Side-chain swaps in a minibinder against LolD

The target was LolD from Enterobacterales, the ATP-binding subunit of the transporter that releases lipoproteins from the inner membrane. Its site combined helices and loops, with hydrophobic side chains lying among polar and charged ones.

Target sequence: MNNNIILQCINLTKSFYRKKEEIRTLNKISLKIRKGDITFITGKSGSGKSTLLHLLGGLDKPTSGSILFDGVSLHSMSSNEIAKLRNLKLGFIFQFHHLLLDFNVLENIAIPSLISKKSIQESKEKSYEILKKVHLEKKINKYPSELSGGERQRVAIARALVNQPSLVIADEPTSHLDKNNAKIIFDLIFELNSNLNTSFLIVSHDLRFIKKAPILLEMKNGQLFNNKN

Starting binder, 91 residues: DKLEKSQVKIFKLLEGISSEQAQKFVKILIAGNPDGSISKAERILKLLKKMKKSGKEKAEEYKEQIKEELKSYDPEIRYYLDQFVDLLNEQ

Predicted structure:
């Protein structure tokens, strides 16, 4: 087993059926994510980027191919085992994050820890620790309606990290943010990678930041290609 | 008014739940409800109660029905709710 690889997919294929016609959104994608990597995937809208992230995050099942986390196939896991994996080892940041409006910042961040059956007190402590790392400790008791869009996204990042995952998957994490907030979010991701050694897999078409990507892949017609940085 | 009646329904729904984990789950269901009513949370709670009283095969059927109800939630909220359902089903 290769201890340096956190996530791997092999010949990953995903098809959808519309009026009995097959639409192959992903076609034999192979990818390795190593510990500490920051990997960006770019490509045109509709090329399959979000479909790929949803498969790798365990949100959907592939038509064929395999996905291995820490060398173990997701196909061999029960739904409970996949749920534990997603809860403890994966973080996910969505394009249009939705914080729970009736929960304050601390409570929103605590959700993954509460799912782990951690006590309310332990969950609050973990949430406060991660709040400091995303520079929002003064907003702990605020509600989402009292936050800017950039602050809401930092809360979503903190929620994705509260259980100290090995890998964070992000689907267009800045697409609806202005230039300054988008910069703050990407700078935060690089800071968290450096300080926590957390791996990141990021789908983005934001040209301002993909030029700085340590690892850049391009998706075309359901296939991945290496790009030189 | 409608807001006051909704808060009373939420309180009564939570009052009938003895499991701490199930209470957490229902609070998230209500907070994340895409249409602003508690009727979906009520349906899901009924399924959850049946799941917890059932043998293994029947419990899996109820779990899948719960996940079908969760498809109307925003993907980010559903991401956490699906995990919760799977972990509630096993000790």
């Amino acid at each position: 087993m290769n201890n340096n690889i956190i996530l791997q997919c092999i010949n990953l294929t995903k098809s959808f059926y519309r009026k009995k016609e097959e639409i192959r959104t992903l076609n034999k994608i192979s990818l390795k994510i190593r510990k500490g990597d920051i990997t960006f995937i770019t490509g045109k809208s509709g090329s399959g980027k979000s479909t790929l992230l949803h498969l790798l995050g365990g949100l959907d099942k592939p038509t064929s191919g395999s996905i291995l986390f820490d060398g173990v196939s997701l196909h061999s896991m029960s739904s409970n085992e996949i749920a534990k994996l997603r809860n403890l080892k994966l973080g996910f940041i969505f394009q249009f994050h939705h914080l729970l409006l009736d929960f304050n910042v601390l409570e929103n961040i605590a959700i993954p820890s509460l799912i782990s059956k951690k006590s309310i007190q332990e969950s609050k402590e973990k949430s406060y620790e991660i709040l400091k790392k995303v520079h929002l400790e003064k907003k702990i008791n605020k509600y989402p309606s009292e936050l800017s869009g950039g602050e809401r996204q930092r809360v979503a990042i903190a929620r994705a990290l509260v259980n100290q995952p090995s890998l964070v998957i992000a689907d267009e994490p800045t697409s609806h943010l202005d230039k300054n907030n988008a910069k703050i979010i990407f700078d935060l991701i690089f800071e968290l990678n450096s300080n926590l050694n957390t791996s990141f897999l990021i789908v983005s078409h934001d040209l301002r930041f993909i030029k700085k990507a340590p690892i850049l892949l391009e998706m075309k017609n359901g296939q991945l290609f290496n790009n030189k940085n | 008014d409608k807001l006051e009646k909704s808060q009373v329904k939420i309180f009564k729904l939570l009052e009938g739940i003895s499991s701490e984990q199930a209470q957490k789950f229902v609070k998230i269901l209500i907070a994340g409800n895409p249409d602003g009513s508690i009727s979906k949370a009520e349906r899901i709670l009924k399924l959850l109660k049946k799941m917890k009283k059932s043998g293994k095969e029947k419990a899996e059927e109820y779990k899948e029905q719960i996940k079908e109800e969760l498809k109307s939630y925003d993907p980010e909220i559903r991401y956490y709710l699906d995990q919760f359902v799977d972990l509630l089903n096993e000790q």

All structures and binding outcomes described here were computed, and none was measured. The binder met the target mainly through its helices 2 and 5. A script made each set of swaps on the best design so far, called the template.

Design 1 combined I28V in helix 2, D74P in a loop and P75E at the start of helix 5. Ile28 had rested on target Leu100, Phe103 and Ile111, Asp74 had hydrogen-bonded to target His98, and Pro75 had grazed target Phe94. Predicted binding was essentially unchanged, and the template stayed. Glu75 gained a hydrogen bond to target His54, while Pro74 lost the one to His98 and the shorter Val28 reached only Phe103. These changes may have cancelled.

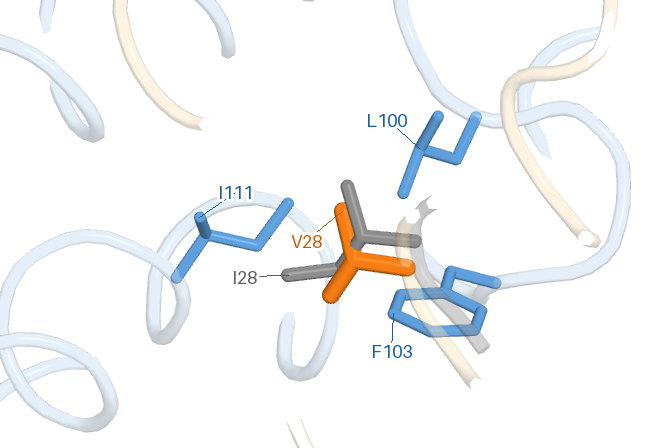
I28V beside target Leu100, Phe103 and Ile111, with the old side chain gray, the new one orange and target residues blue. Throughout, dashed lines are the polar contacts of just the one model drawn; the description keeps to bonds found in a majority of the models.

Design 2 carried Q23K, E76A and D86E. Gln23 in helix 2 had no steady partner. In helix 5, Glu76 had salt-bridged target Arg159 and contacted Phe94, His97 and the His98 backbone, while Asp86 had met target Ser79, Asn80 and Ala83. The result was a predicted gain, and this became the template. Ala76 lay against Phe94 and His98, and the longer Glu86 added a hydrogen bond to Ser79. The salt bridge was dispensable here, perhaps because a small nonpolar group suited those rings, though no swap was isolated.

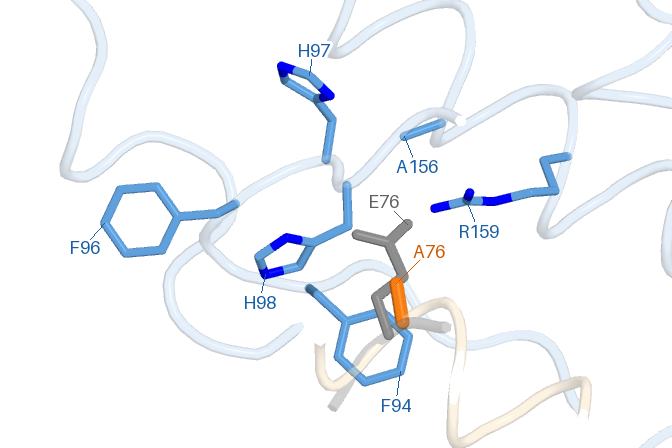
E76A among target Phe94, His97, His98 and Arg159.

Design 3 introduced K24W, Y79W and Y80E. Lys24 in helix 2 had contacted target Leu114 and the Lys118 backbone. In helix 5, Tyr79 had lain against target Leu59, Arg86, Phe92 and Phe94, and Tyr80 against target Ile111, Pro112, Ile115 and Arg159. It roughly matched the template in silico and was not kept. Both tryptophans spread over more of the target, while Glu80 lost Arg159. The extra packing may have offset a cost of removing the Tyr80 ring.

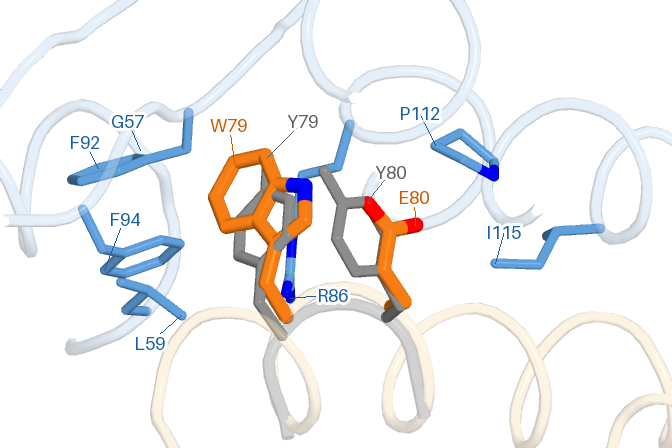
Y79W and Y80E with target Leu59, Arg86, Phe92, Phe94, Pro112 and Ile115.

Design 4 joined K24S to D74P and P75E. Lys24 had met target Leu114 and Lys118, Asp74 target His98, and Pro75 both Phe94 and His98. Predicted binding improved, making this the new template. Ser24 kept Leu114, Pro74 leaned on His98, and Glu75 again hydrogen-bonded to target His54. That bond, and perhaps a stiffer loop, may have paid off with Ile28 retained, although Ser24 and the inherited swaps also distinguished this from design 1.

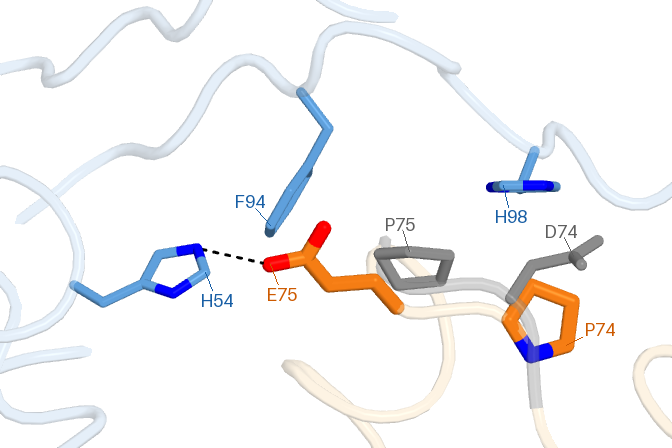
P75E and D74P beside target His54, Phe94 and His98.

Design 5 made the swaps E75S, Y80L and F84M along helix 5. Glu75 had bonded to target His54, Tyr80 had covered the patch around target Pro112, and Phe84 had touched target Leu114 and Ile115. It underperformed badly in silico and was dropped. Ser75 lost His54, Leu80 lost Pro112 and target Arg159, and Met84 kept only Ile115. Hydrophobic character alone may not have replaced the broad aromatic rings.

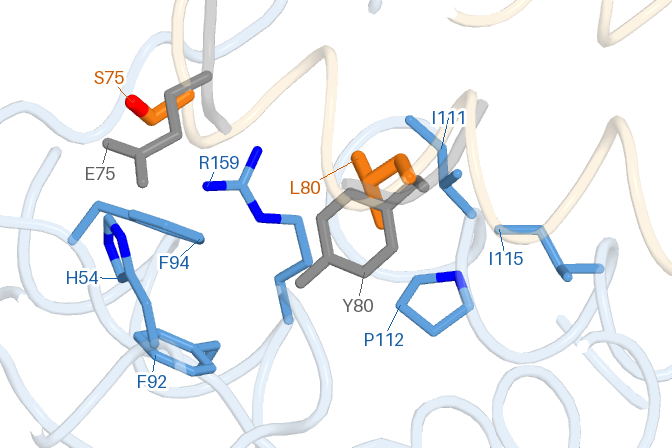
Y80L and E75S with target His54, Phe94, Ile111, Pro112, Ile115 and Arg159.

Design 6 tried I28E, K63R and Q83E. Ile28 had sat on target Leu100, Phe103 and Ile111, Lys63 in helix 4 had hydrogen-bonded to target Ser79, and Gln83 in helix 5 had met target Arg86, Asn87 and Ile115. A large predicted loss left the template in place. Glu83 formed a salt bridge with Arg86, but neither Glu28 nor Arg63 held a steady contact. A carboxylate facing a hydrophobic patch was a likely cost.

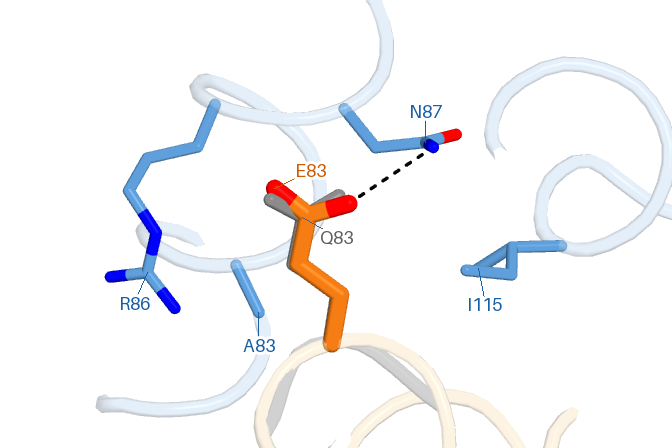
Q83E near target Ala83, Arg86, Asn87 and Ile115.

Design 7 contained Q21L, E42I and L87M. Gln21 in helix 2 had hydrogen-bonded to the backbone of target Ile115, Glu42 in helix 3 had no lasting contact, and Leu87 in helix 5 had touched target Ala83, Lys84 and Ile115. Predicted binding hardly moved, so the template stood. Leu21 rested on Ile115, Ile42 stayed off the interface, and Met87 kept Ala83 and Lys84. Methionine seemed a reasonable nonpolar substitute for leucine.

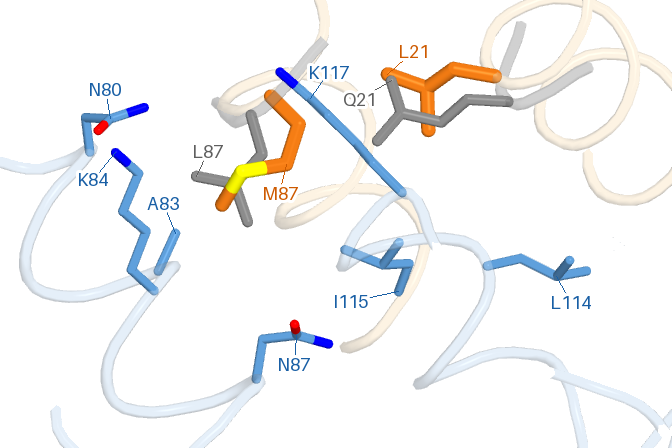
L87M and Q21L with target Ala83, Lys84 and Ile115.

Design 8 brought I77L, Y80V and E90I to helix 5. Ile77 had touched target His98 and Leu100, Tyr80 had reached target Pro112 and Arg159, and Glu90 had a hydrogen bond to target Asn80 and a salt bridge to Lys84. Predicted binding was reduced, and the swaps were discarded. Leu77 kept only Leu100, Val80 met only target Ile111 and Ile115, and Ile90 had no steady partner. Thinner packing and lost polar bonds probably both contributed.

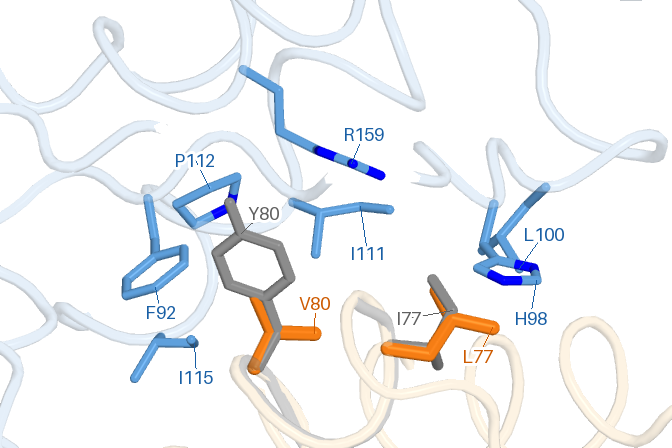
Y80V and I77L near target His98, Leu100, Ile111, Pro112 and Ile115.

Design 9 combined E75N, I77R and L87M. Glu75 had bonded to target His54, Ile77 had lain on target His98 and Leu100, and Leu87 on target Ala83, Lys84 and Ile115. This set was expected to hurt greatly and was not retained. Asn75 lost the His54 bond and Arg77 lost His98, while Met87 kept its neighbours. Since L87M had been tolerated in design 7, the other two swaps were the likelier causes.

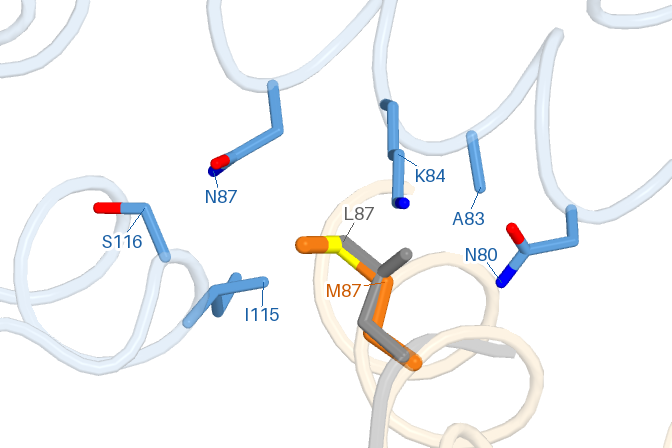
L87M against target Ala83, Lys84, Asn87 and Ile115.

Design 10 carried Q21A, K27A and Y80R. Gln21 had bonded to the target Ile115 backbone, Lys27 in helix 2 had brushed target Phe103, and Tyr80 had spanned target Ile111, Pro112, Ile115 and Arg159. The predicted loss was large, and the template stayed. The binder could not be placed reliably, so no contacts explained the result. Repulsion between binder Arg80 and target Arg159 was one possibility.

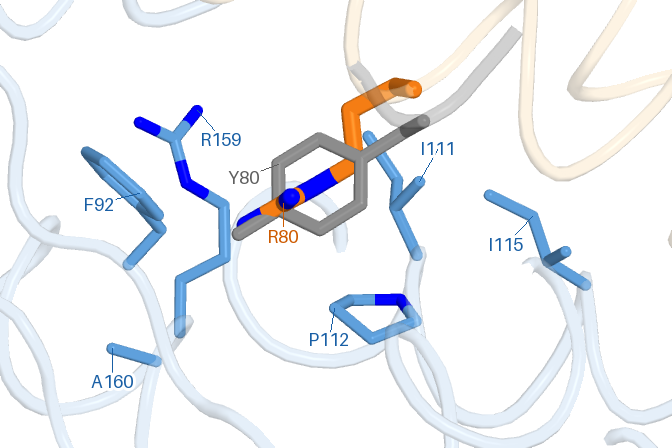
Y80R with target Ile111, Pro112, Ile115 and Arg159.

Design 11 introduced F84N, E86D and L87V. Phe84 had covered target Leu114 and Ile115, Glu86 had hydrogen-bonded to target Ser79 and Asn80, and Leu87 had met target Ala83, Lys84 and Ile115. It fell far below the template in silico and was dropped. Asn84 lost Leu114, Asp86 lost the hydrogen bonds, and Val87 only skimmed the surface. The shorter side chains probably loosened this stretch of helix 5.

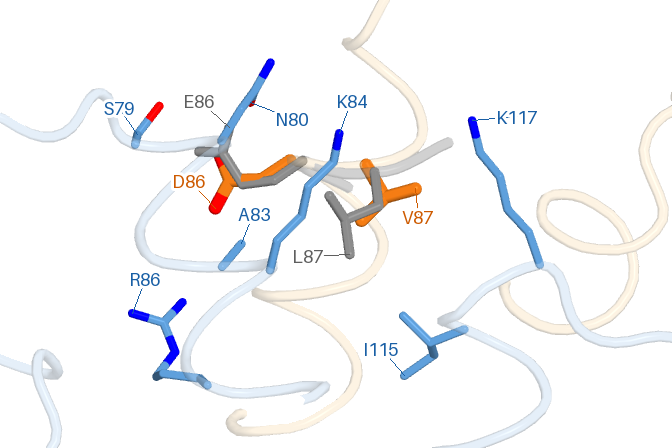
E86D and L87V beside target Ser79, Asn80, Ala83, Lys84 and Ile115.

Design 12 tried Q21M, F84V and E90D. Gln21 had bonded to target Ile115, Phe84 had rested on target Leu114 and Ile115, and Glu90 had engaged target Asn80 and Lys84. Predicted binding declined, and the template was kept. Met21 traded its hydrogen bond for contact with target Lys117, Val84 lost Leu114, and Asp90 kept the salt bridge but not the Asn80 hydrogen bond. Reduced reach at binder positions 84 and 90 may have mattered.

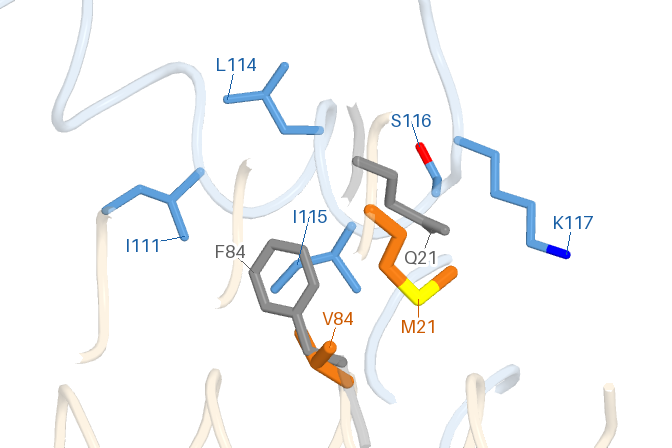
Q21M and F84V near target Leu114, Ile115 and Lys117.

Design 13 made the swaps E75K, I77R and E90Q. Glu75 had met target His54 and Phe94, Ile77 target His98 and Leu100, and Glu90 target Asn80 and Lys84. A steep predicted loss ruled it out. Lys75 touched His54 without a hydrogen bond, Arg77 again lost His98, and the neutral Gln90 gave up the salt bridge. As in design 9, added positive charge near the start of helix 5 seemed poorly suited.

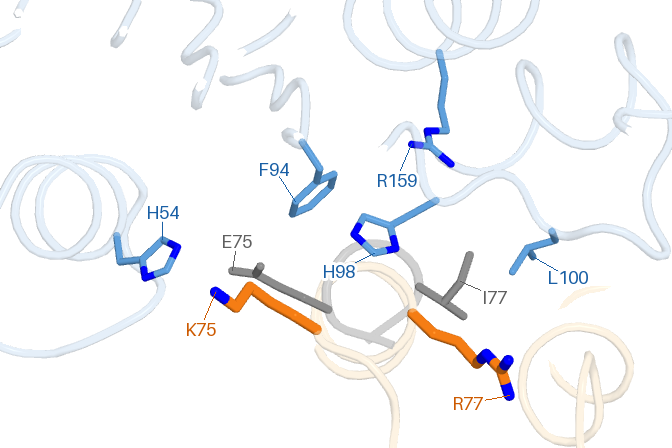
E75K and I77R with target His54, Phe94, His98 and Leu100.

Design 14 contained E20V, Y79F and L87D. Glu20 in helix 2 had touched target Ile120, Tyr79 target Leu59, Arg86, Phe92 and Phe94, and Leu87 target Ala83, Lys84 and Ile115. Predicted binding was sharply reduced, and the template stood. Val20 and Phe79 preserved the old contacts, whereas Asp87 met only target Lys117. Replacing nonpolar packing with a short, charged group at binder position 87 was the likeliest cause.

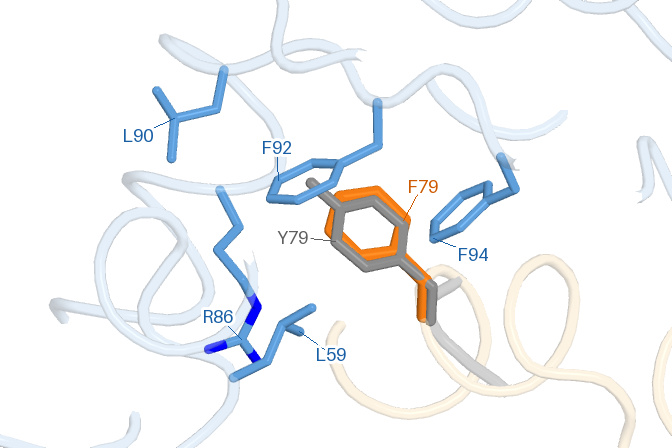
Y79F among target Leu59, Arg86, Phe92 and Phe94.

Design 15 combined Q21L, E75L and Y80D. Gln21 had bonded to target Ile115, Glu75 to target His54, and Tyr80 had covered the patch around target Pro112. It underperformed by a wide margin in silico and was discarded. No dependable binding arrangement emerged, leaving the new contacts unknown. Leucine's side chain could not have kept the His54 bond, and aspartate probably fitted the largely hydrophobic patch poorly.

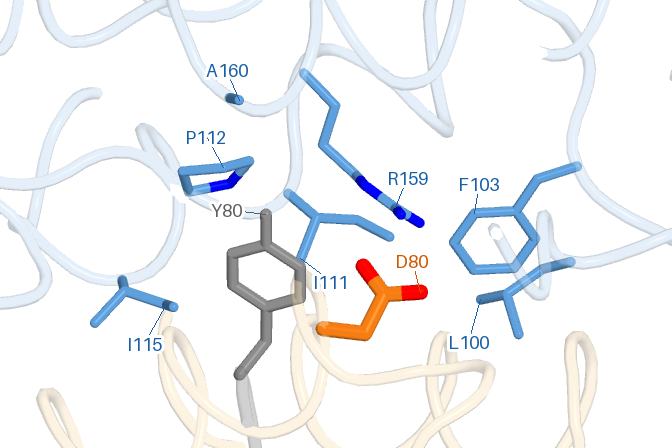
Y80D laid onto the template's pose, with target Ile111, Pro112, Ile115 and Arg159.

The best overall was design 4, carrying Q23K, K24S, D74P, P75E, E76A and D86E. It far outperformed the starting binder in silico, and its interface was predicted with confidence.

Final sequence: DKLEKSQVKIFKLLEGISSEQAKSFVKILIAGNPDGSISKAERILKLLKKMKKSGKEKAEEYKEQIKEELKSYPEAIRYYLDQFVELLNEQ

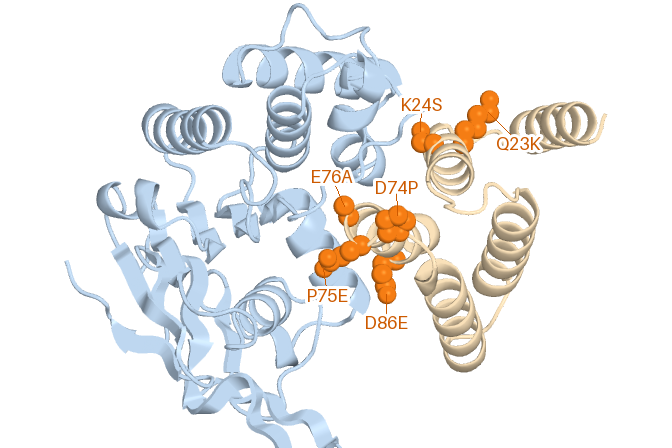
The final complex, with the target pale blue, the binder pale orange and side chains that differ from the start as orange spheres.

The predictions favored a hydrophobic centre on the binder: Ile28 and Ile77 around target Leu100, an aromatic residue at 79 against target Phe92 and Phe94, Tyr80 and Phe84 over the target helix bearing Ile115, and leucine or methionine at 87. Around it, they favored Pro74 and a small Ala76 by target His98, with glutamates at 75, 86 and 90 reaching target His54, Ser79 and Lys84, respectively. Binder position 24 accepted both small and large side chains.

The changes to avoid in the binder, by these predictions, were charge at 28, 77 or 87, smaller side chains at 84 or 87, and loss of those glutamates. Replacing Tyr80 accompanied a predicted loss in every case except glutamate alongside two new tryptophans. Because the swaps always came in groups, each single-position preference remained an inference.